Mutating a minibinder against a bacterial DinB superfamily protein

The target is a bacterial DinB superfamily protein.

Target sequence: MNDFAALYHRDITRLRQEIDAYATEDALWLTTEGISNPAGNLCLHLIGNLRTFIGLGLGGYPYVRDRAAEFASRNIPKAELLAALDELLPIITDSVGKLSEEDLKKPYPDNPLGYEMSVGYFLIHLNGHLNYHLGQIDYHRRILTHNGAIPLASK

Starting minibinder sequence: MDLDRVFDFLGKNSPNPGFQKELRELRDEYSGPELEEAMLRALAKHPKEARAELEQLLRMYEDDSPDGTVENKRSIEALASFLARMDAAQ

The predicted pose of the binder on its target:
Amino acid sequence: MNDFAALYHRDITRLRQEIDAYATEDALWLTTEGISNPAGNLCLHLIGNLRTFIGLGLGGYPYVRDRAAEFASRNIPKAELLAALDELLPIITDSVGKLSEEDLKKPYPDNPLGYEMSVGYFLIHLNGHLNYHLGQIDYHRRILTHNGAIPLASK
Amino acid sequence: MDLDRVFDFLGKNSPNPGFQKELRELRDEYSGPELEEAMLRALAKHPKEARAELEQLLRMYEDDSPDGTVENKRSIEALASFLARMDAAQ
């Protein structure tokens, strides 16, 4: 498994662990002062983001994104979020894992960031975005459910 | 701005079931420019509720600025512009 695939596997596994660790399902959907996006919405957003730009865009896995629903949804059962993450993991791992070094140098189509960039550049960007929200979810969980740190999943 | 996205958000998240029902009925009855005009008339009847929900959506998009996509930036700009249009119509 190449380094990108290993890190995406690790970090999506961490996201699943973070969602699973919420002591109550209601807490996934609570706002807190200073944060407008509950963990449930961030989870849906990360799924939609990765399914679109990696699963569909690189791996050829069909996906119809509804970005508005990522932010509008409320009270999706934890089990549904976990099932969606379980589906996400092999899709992203396969899509990234089959990329050669030459594939990483190719331009990513349609300039989703508003400028030309390589596939490799975009994978770094998307991993950064994933970890940004992982940090938000981790603190949201600790503040609202009072449980402690979760060890990063093994490679 | 994609008015369908605004309709979907308000139809799902407004705390006013009567407003949600009204929005669904407008989408069943109107299309294109007529739907946009009917939407603006419906929003004028519920200005505080509609504004609060759209401001929440704007904050959710703004808090996701590390997303970096053109779609997110356009959503922020369009929603801010739409909110300004609502203010001008009062």
């Amino acid at each position: 498994m190449n380094d990108f695939a290993a890190l995406y596997h690790r970090d999506i596994t961490r996201l699943r662990q973070e969602i699973d660790a919420y002591a109550t399902e209601d807490a996934l959907w609570l706002t807190t002062e200073g944060i407008s996006n509950p963990a449930g919405n961030l989870c849906l957003h990360l799924i939609g983001n990765l399914r679109t730009f990696i699963g569909l865009g690189l791996g050829g896995y069909p996906y119809v994104r509804d970005r508005a629903a990522e932010f509008a949804s409320r009270n999706i059962p934890k089990a549904e979020l976990l099932a969606a993450l379980d589906e996400l993991l092999p899709i992203i791992t396969d899509s990234v894992g089959k990329l050669s070094e030459e594939d990483l140098k190719k331009p990513y189509p349609d300039n989703p960031l508003g400028y030309e960039m390589s596939v490799g550049y975009f994978l770094i960007h998307l991993n950064g975005h994933l970890n940004y929200h992982l940090g938000q979810i981790d603190y949201h969980r600790r503040i609202l459910t009072h449980n402690g740190a979760i060890p990063l999943a093994s490679k | 701005m994609d008015l369908d996205r605004v309709f979907d958000f308000l139809g799902k998240n407004s705390p006013n079931p009567g407003f949600q029902k009204e929005l669904r009925e407008l989408r069943d009855e109107y299309s294109g420019p007529e739907l946009e005009e009917a939407m603006l008339r419906a929003l004028a009847k519920h200005p505080k509720e509609a504004r609060a929900e759209l401001e929440q959506l704007l904050r959710m998009y703004e808090d996701d600025s590390p997303d970096g996509t053109v779609e997110n930036k356009r959503s922020i700009e369009a929603l801010a512009s739409f909110l300004a249009r609502m203010d001008a119509a009062q």

All structures and effects here are computed, so each verdict comes from a prediction of the complex and none from an experiment.

G68Y+V70A is predicted to bind far worse than the starting design, which stays the baseline. Binder G68 is a loop residue lying lightly against target P112, L113 and H125, while V70, in helix 5, makes a backbone-to-backbone hydrogen bond with P112. The mutant has no reliable bound arrangement. Alanine could still make that bond, so crowding by tyrosine is plausible, but the mutations are not tested separately.

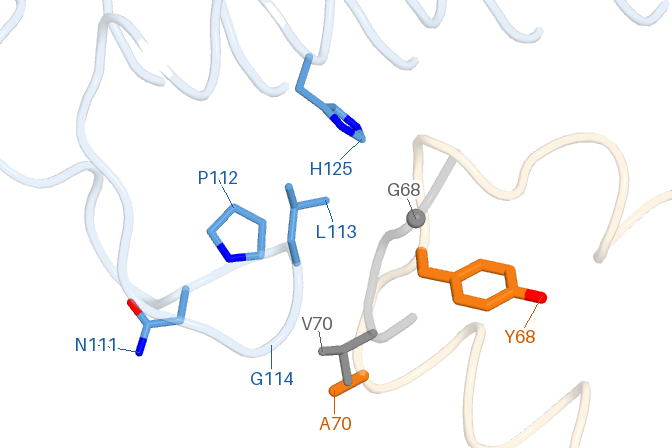
G68Y+V70A near target P112, L113 and H125, with old side chains gray, new ones orange and target residues blue. In every panel, a dashed line is a polar contact in that particular model; the text counts only contacts that most of the models share.

L57M+Y61S is expected to be a much weaker binder. Both positions are in the binder's helix 4, where Y61 packs against target F71 and L57 grazes it. The mutant cannot be placed with confidence. Serine gives up an aromatic ring suited to covering phenylalanine, though the methionine may contribute too.

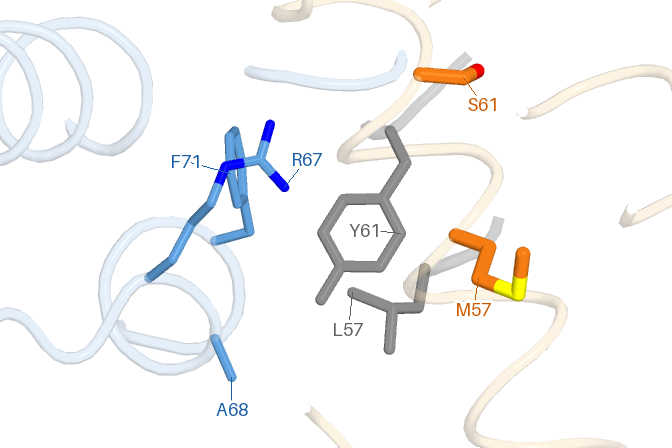
L57M+Y61S beside target R67, A68 and F71.

R5A+P66F is predicted to be tolerated, with about no change, and is not kept. In helix 1, binder R5 only brushes target R67 and A68, and alanine makes no lasting contact. In the loop, P66 rests on target Y132, while phenylalanine also reaches H125, G128 and H129, and binder S65 gains a hydrogen bond to Y132. There seems to be room for a ring, but the pair brings no net benefit.

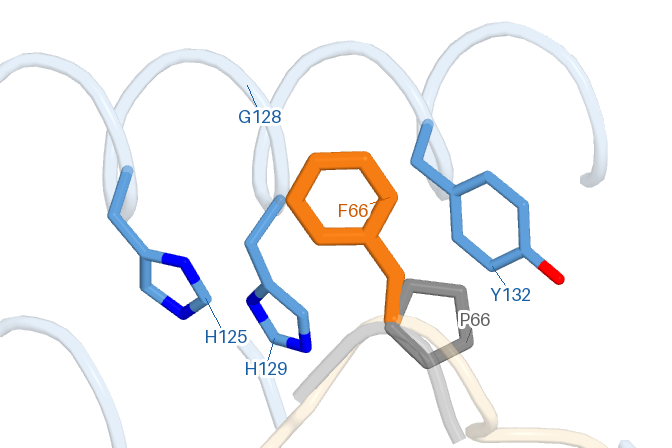
P66F with target H125, G128, H129 and Y132.

D64G+P66G is predicted to bind worse. Binder D64 hydrogen bonds from the loop to target H45, H129 and H133 and forms a salt bridge with R67, a setting well suited to a carboxylate. Both glycines make only glancing contacts, so those bonds and the packing of P66 on target Y132 disappear. New contacts, including a hydrogen bond from binder N13 to target R74, apparently do not compensate. The loop may also become too flexible.

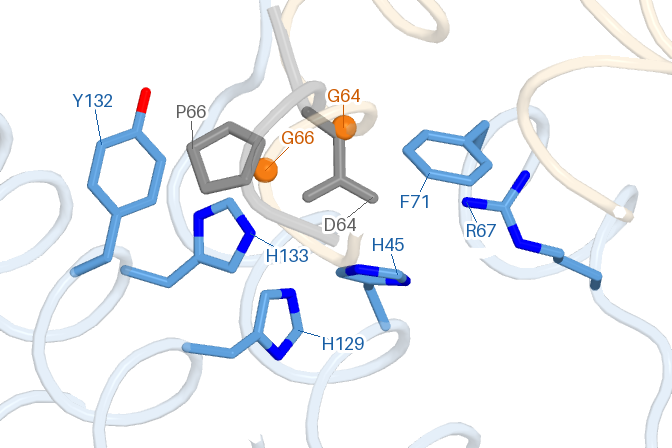
D64G+P66G among target H45, R67, H129, Y132 and H133.

M60L+G68W is predicted to be severely damaging. Binder M60, in helix 4, lies against target S36, N37, N41 and F71, and its backbone hydrogen bonds to N37. No dependable complex emerges for the mutant. Branched leucine may fit less well than flexible methionine, or tryptophan may overcrowd the loop at 68.

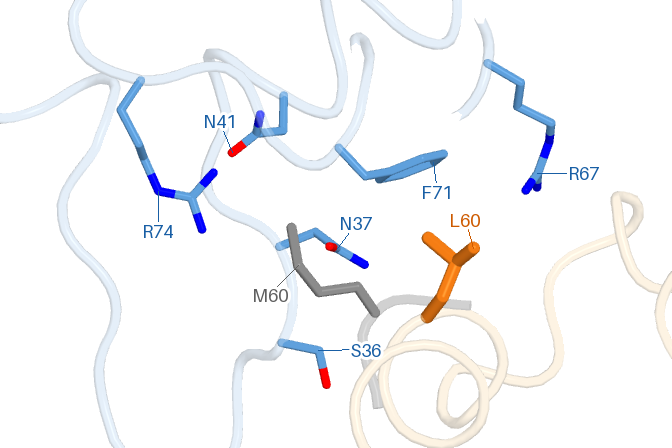
M60L near target S36, N37, N41 and F71.

E71W is expected to bind far worse. Binder E71, in helix 5, packs against target R67, and with tryptophan the binding position becomes uncertain. A flexible, acidic side chain probably suits that arginine better than a bulky neutral ring.

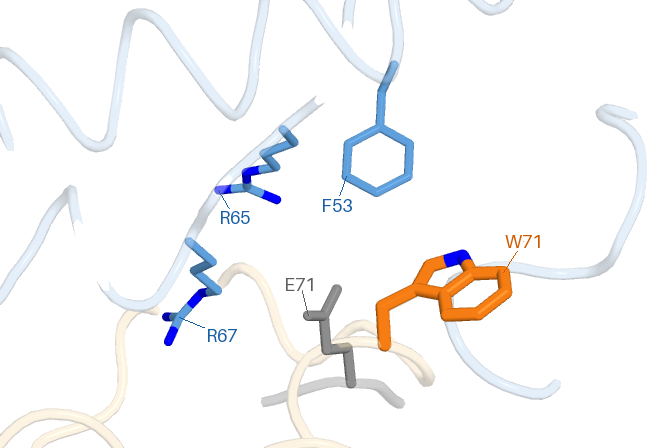
E71W beside target F53, R65 and R67.

Q20F is predicted to bind better and becomes the baseline. Neither side chain at this position in binder helix 2 touches the target consistently. Elsewhere, binder F9 extends its packing from target A72 to A69 and S73, and L57 settles against target F71, while binder N13 stops packing on A72. Phenylalanine may adjust how the binder's helices sit together, but that is an inference.

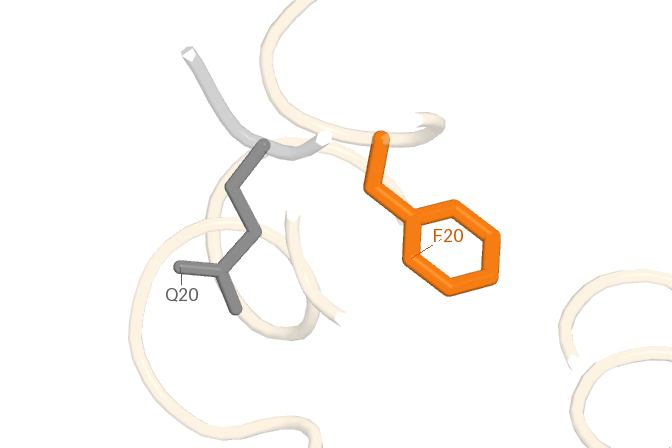
Q20F, with the old binder laid onto the new pose and no target residue close enough to draw.

On the Q20F baseline, T69G+V70I is expected to be a far weaker binder. The binder's loop residue T69 normally packs on target F53, next to the backbone bond from V70 to target P112. The mutant lacks a convincing docked structure. Glycine removes the side chain that meets F53 and isoleucine adds bulk, and either could matter.

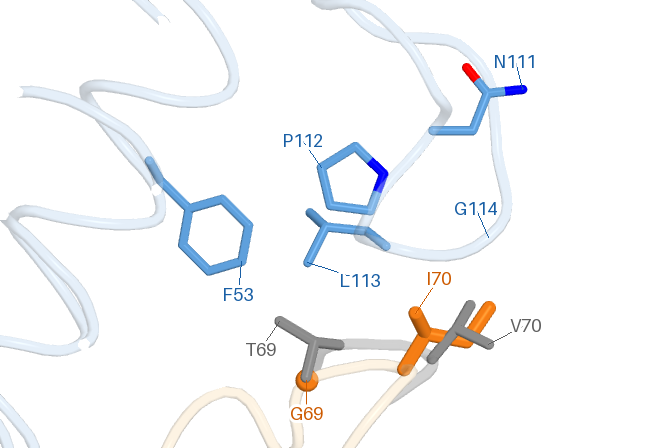
T69G+V70I laid onto the baseline's pose, near target F53 and P112.

V70L alone is predicted to bind worse. Leucine keeps the backbone bond to target P112 and adds packing on G114, so the contacts do not explain the decline. Touching more of the target is not automatically a gain.

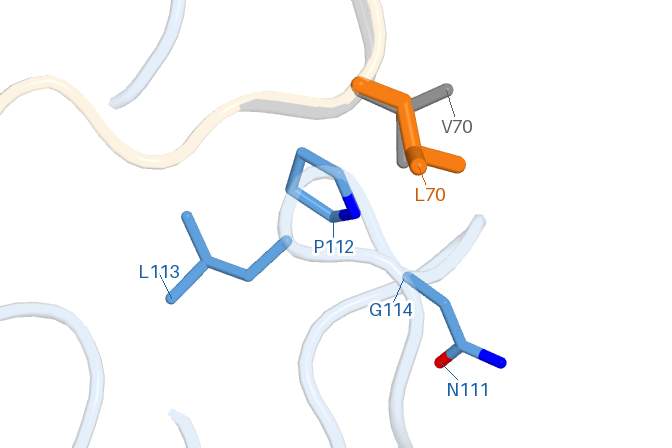
V70L against target P112, L113 and G114.

N72H is predicted to be damaging. In binder helix 5, asparagine and histidine both hydrogen bond to target R67 and pack against it. However, binder F9 loses target S73, and D64 trades packing on target F71 for H133. The ring may nudge the interface out of its preferred fit.

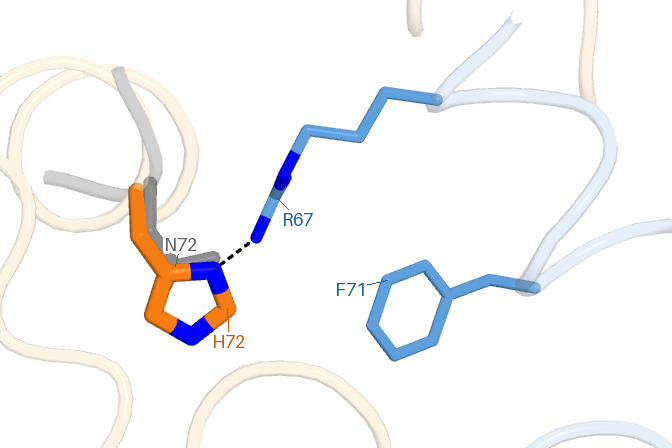
N72H with target R67 and F71.

R59F+S75L is predicted to bind much worse. Binder R59 in helix 4 just reaches target S36, and S75 in helix 5 skims target R67. The mutant has no well-defined position on the target, which such faint contacts hardly explain. Hydrophobic groups may be poorly suited to these polar neighbours.

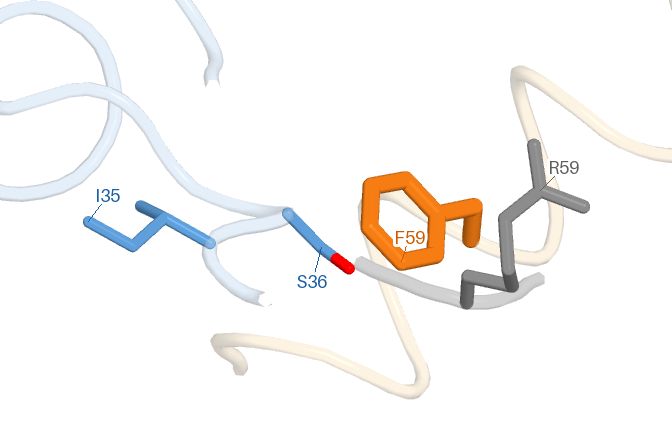
R59F laid onto the baseline's pose, near target I35 and S36.

G68L+N72Y is expected to be a far weaker binder. Binder G68 sits close to target P112 and L113, and N72 hydrogen bonds to target R67. With both enlarged, no trustworthy complex forms. Like the other large replacements for G68, leucine may lack room or disfavor the loop's shape, but each comes with another mutation, and even histidine at 72 is unfavorable.

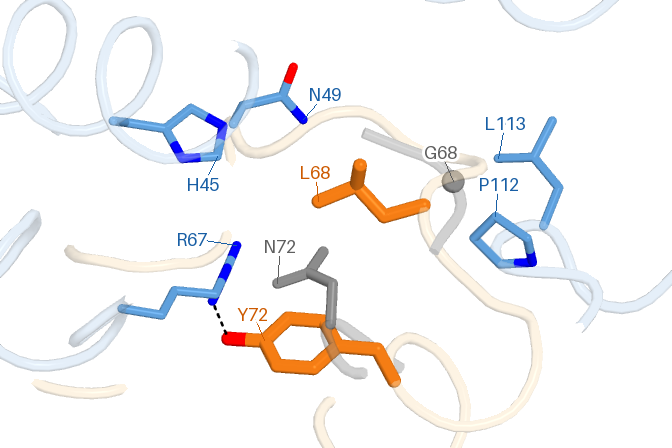
G68L+N72Y near target R67, P112 and L113.

E71D is predicted to bind worse. The binder keeps its negative charge, but the shorter aspartate only grazes target R67, where glutamate packs against it. Reach seems to matter as well as charge.

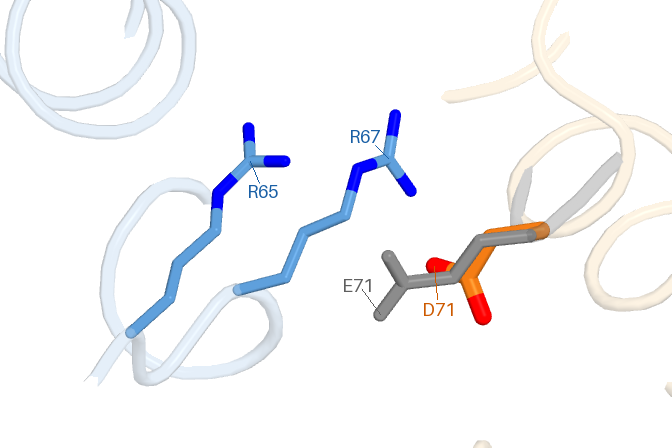
E71D beside target R65 and R67.

D67E is predicted to be highly damaging. In the baseline, the binder's loop residue D67 forms a salt bridge with target R67 and a backbone hydrogen bond to H125. Glutamate leaves the docking uncertain despite carrying the same charge. Its extra methylene probably misplaces the carboxylate or strains the loop.

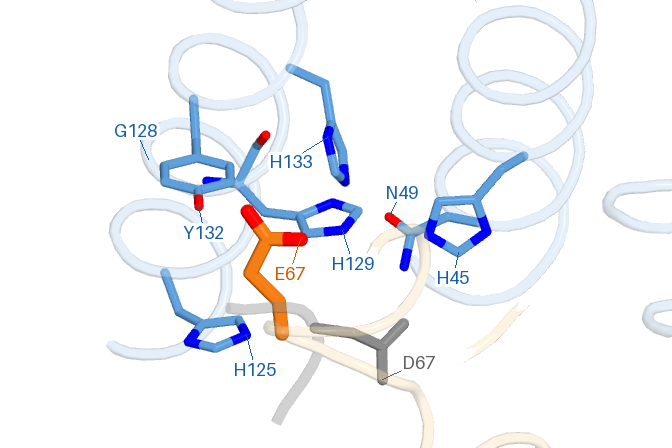
D67E laid onto the baseline's pose, near target H45, H125 and H129.

Y61R+D64T is expected to bind far worse. The binder's new R61 still packs on target F71 but brings a positive charge close to target R67. Threonine at 64 touches target H45, F71 and H133, yet loses the aspartate's histidine hydrogen bonds and its salt bridge to R67. Binder D67 gains packing on target H45 and H129. Repulsion and lost polar bonds probably outweigh that, though their shares are unknown.

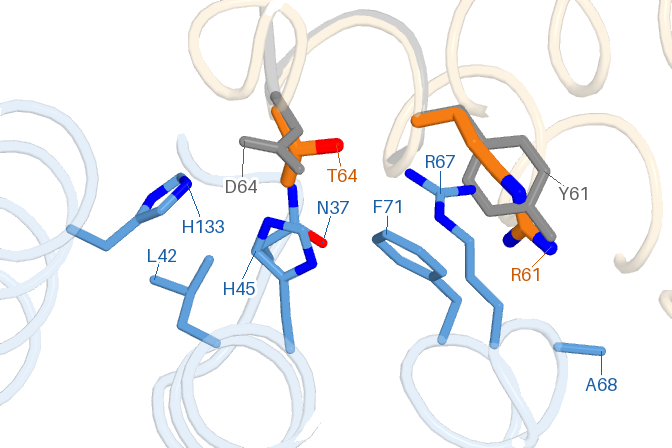
Y61R+D64T with target H45, R67, F71 and H133.

E71K is predicted to be a much weaker binder. The baseline's glutamate lies against target R67, and with lysine there is no reliable bound structure. Charge repulsion is a likely cause. Together with the tryptophan and aspartate mutants, this suggests that the position needs both length and negative charge.

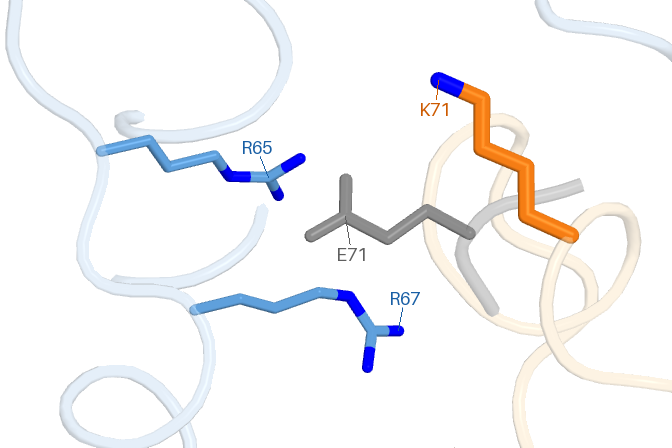
E71K near target R65 and R67.

F9M+M60L is predicted to bind far worse. Methionine at 9 loses the hold that the binder's phenylalanine has on target A69, A72 and S73, and binder L57 comes away from target F71. Leucine at 60 keeps most of methionine's contacts but loses target N41. Losing the ring at 9 looks the likelier cause, although neither mutation is isolated.

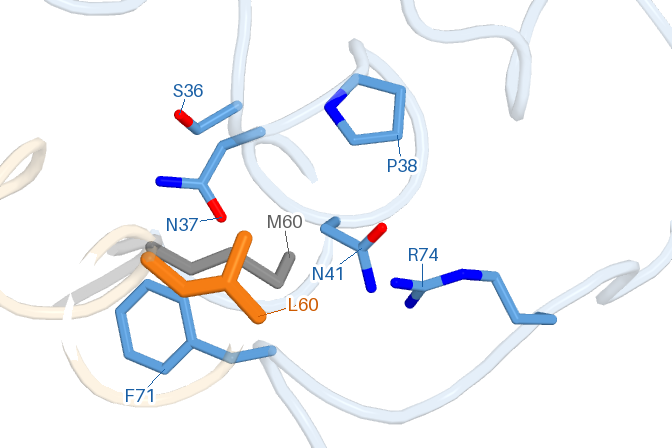
M60L beside target S36, N37, N41 and F71.

L40D+M60Q is predicted to be advantageous and is kept. Position 40, in binder helix 3, has no persistent target contact before or after. Glutamine at 60 also loses target N41, but retains packing on S36, N37 and F71 and the backbone bond to N37. It adds hydrogen bonds to target N37, R74 and the backbone of F71. An amide of about methionine's length seems to suit this partly polar site, though an indirect effect of L40D cannot be excluded.

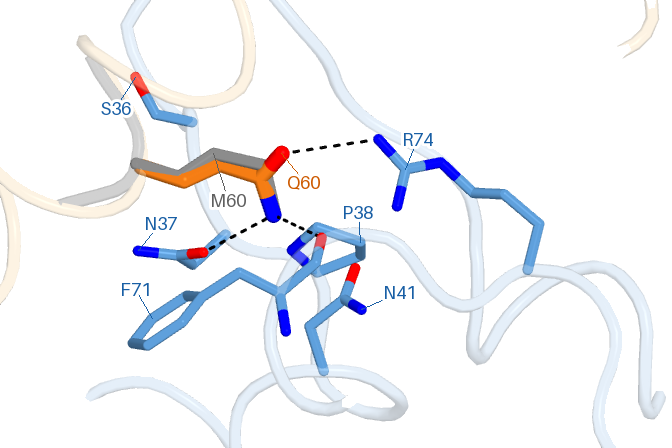
M60Q with target S36, N37, F71 and R74.

The best design overall is Q20F+L40D+M60Q. It is predicted to bind far better than the starting design, with a confidently modelled interface.

Final sequence: MDLDRVFDFLGKNSPNPGFFKELRELRDEYSGPELEEAMDRALAKHPKEARAELEQLLRQYEDDSPDGTVENKRSIEALASFLARMDAAQ

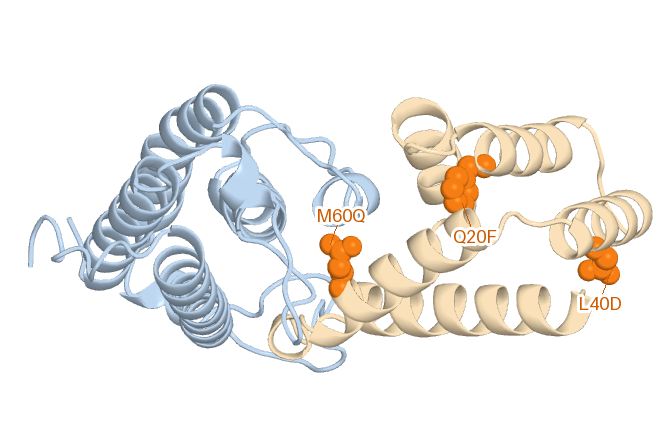
The final complex, with the target pale blue, the binder pale orange and side chains that differ from the start as orange spheres.

For this target, the predictions favor acidic and polar binder residues around target R67, with closely matched lengths. That means aspartate at 64, which also bonds to target H45, H129 and H133, aspartate at 67, glutamate at 71 and asparagine at 72. The favored loop keeps G68 small and T69 against target F53, followed by V70 with its backbone bonded to target P112. Binder P66 covers target Y132, and phenylalanine there appears acceptable.

Around target F71 and A72, the predictions favor hydrophobic packing from binder F9, L57 and Y61, apparently helped from a distance by F20. Beside that patch, binder Q56 bonds to the backbone of target S36, and Q60, introduced along with D40, offers an amide to target N37 and R74. The changes to avoid are positive charge near target R67, loss of the carboxylate at binder position 64, changes in the length of the acids at 67 and 71, and added bulk at 70, 72 and probably 68.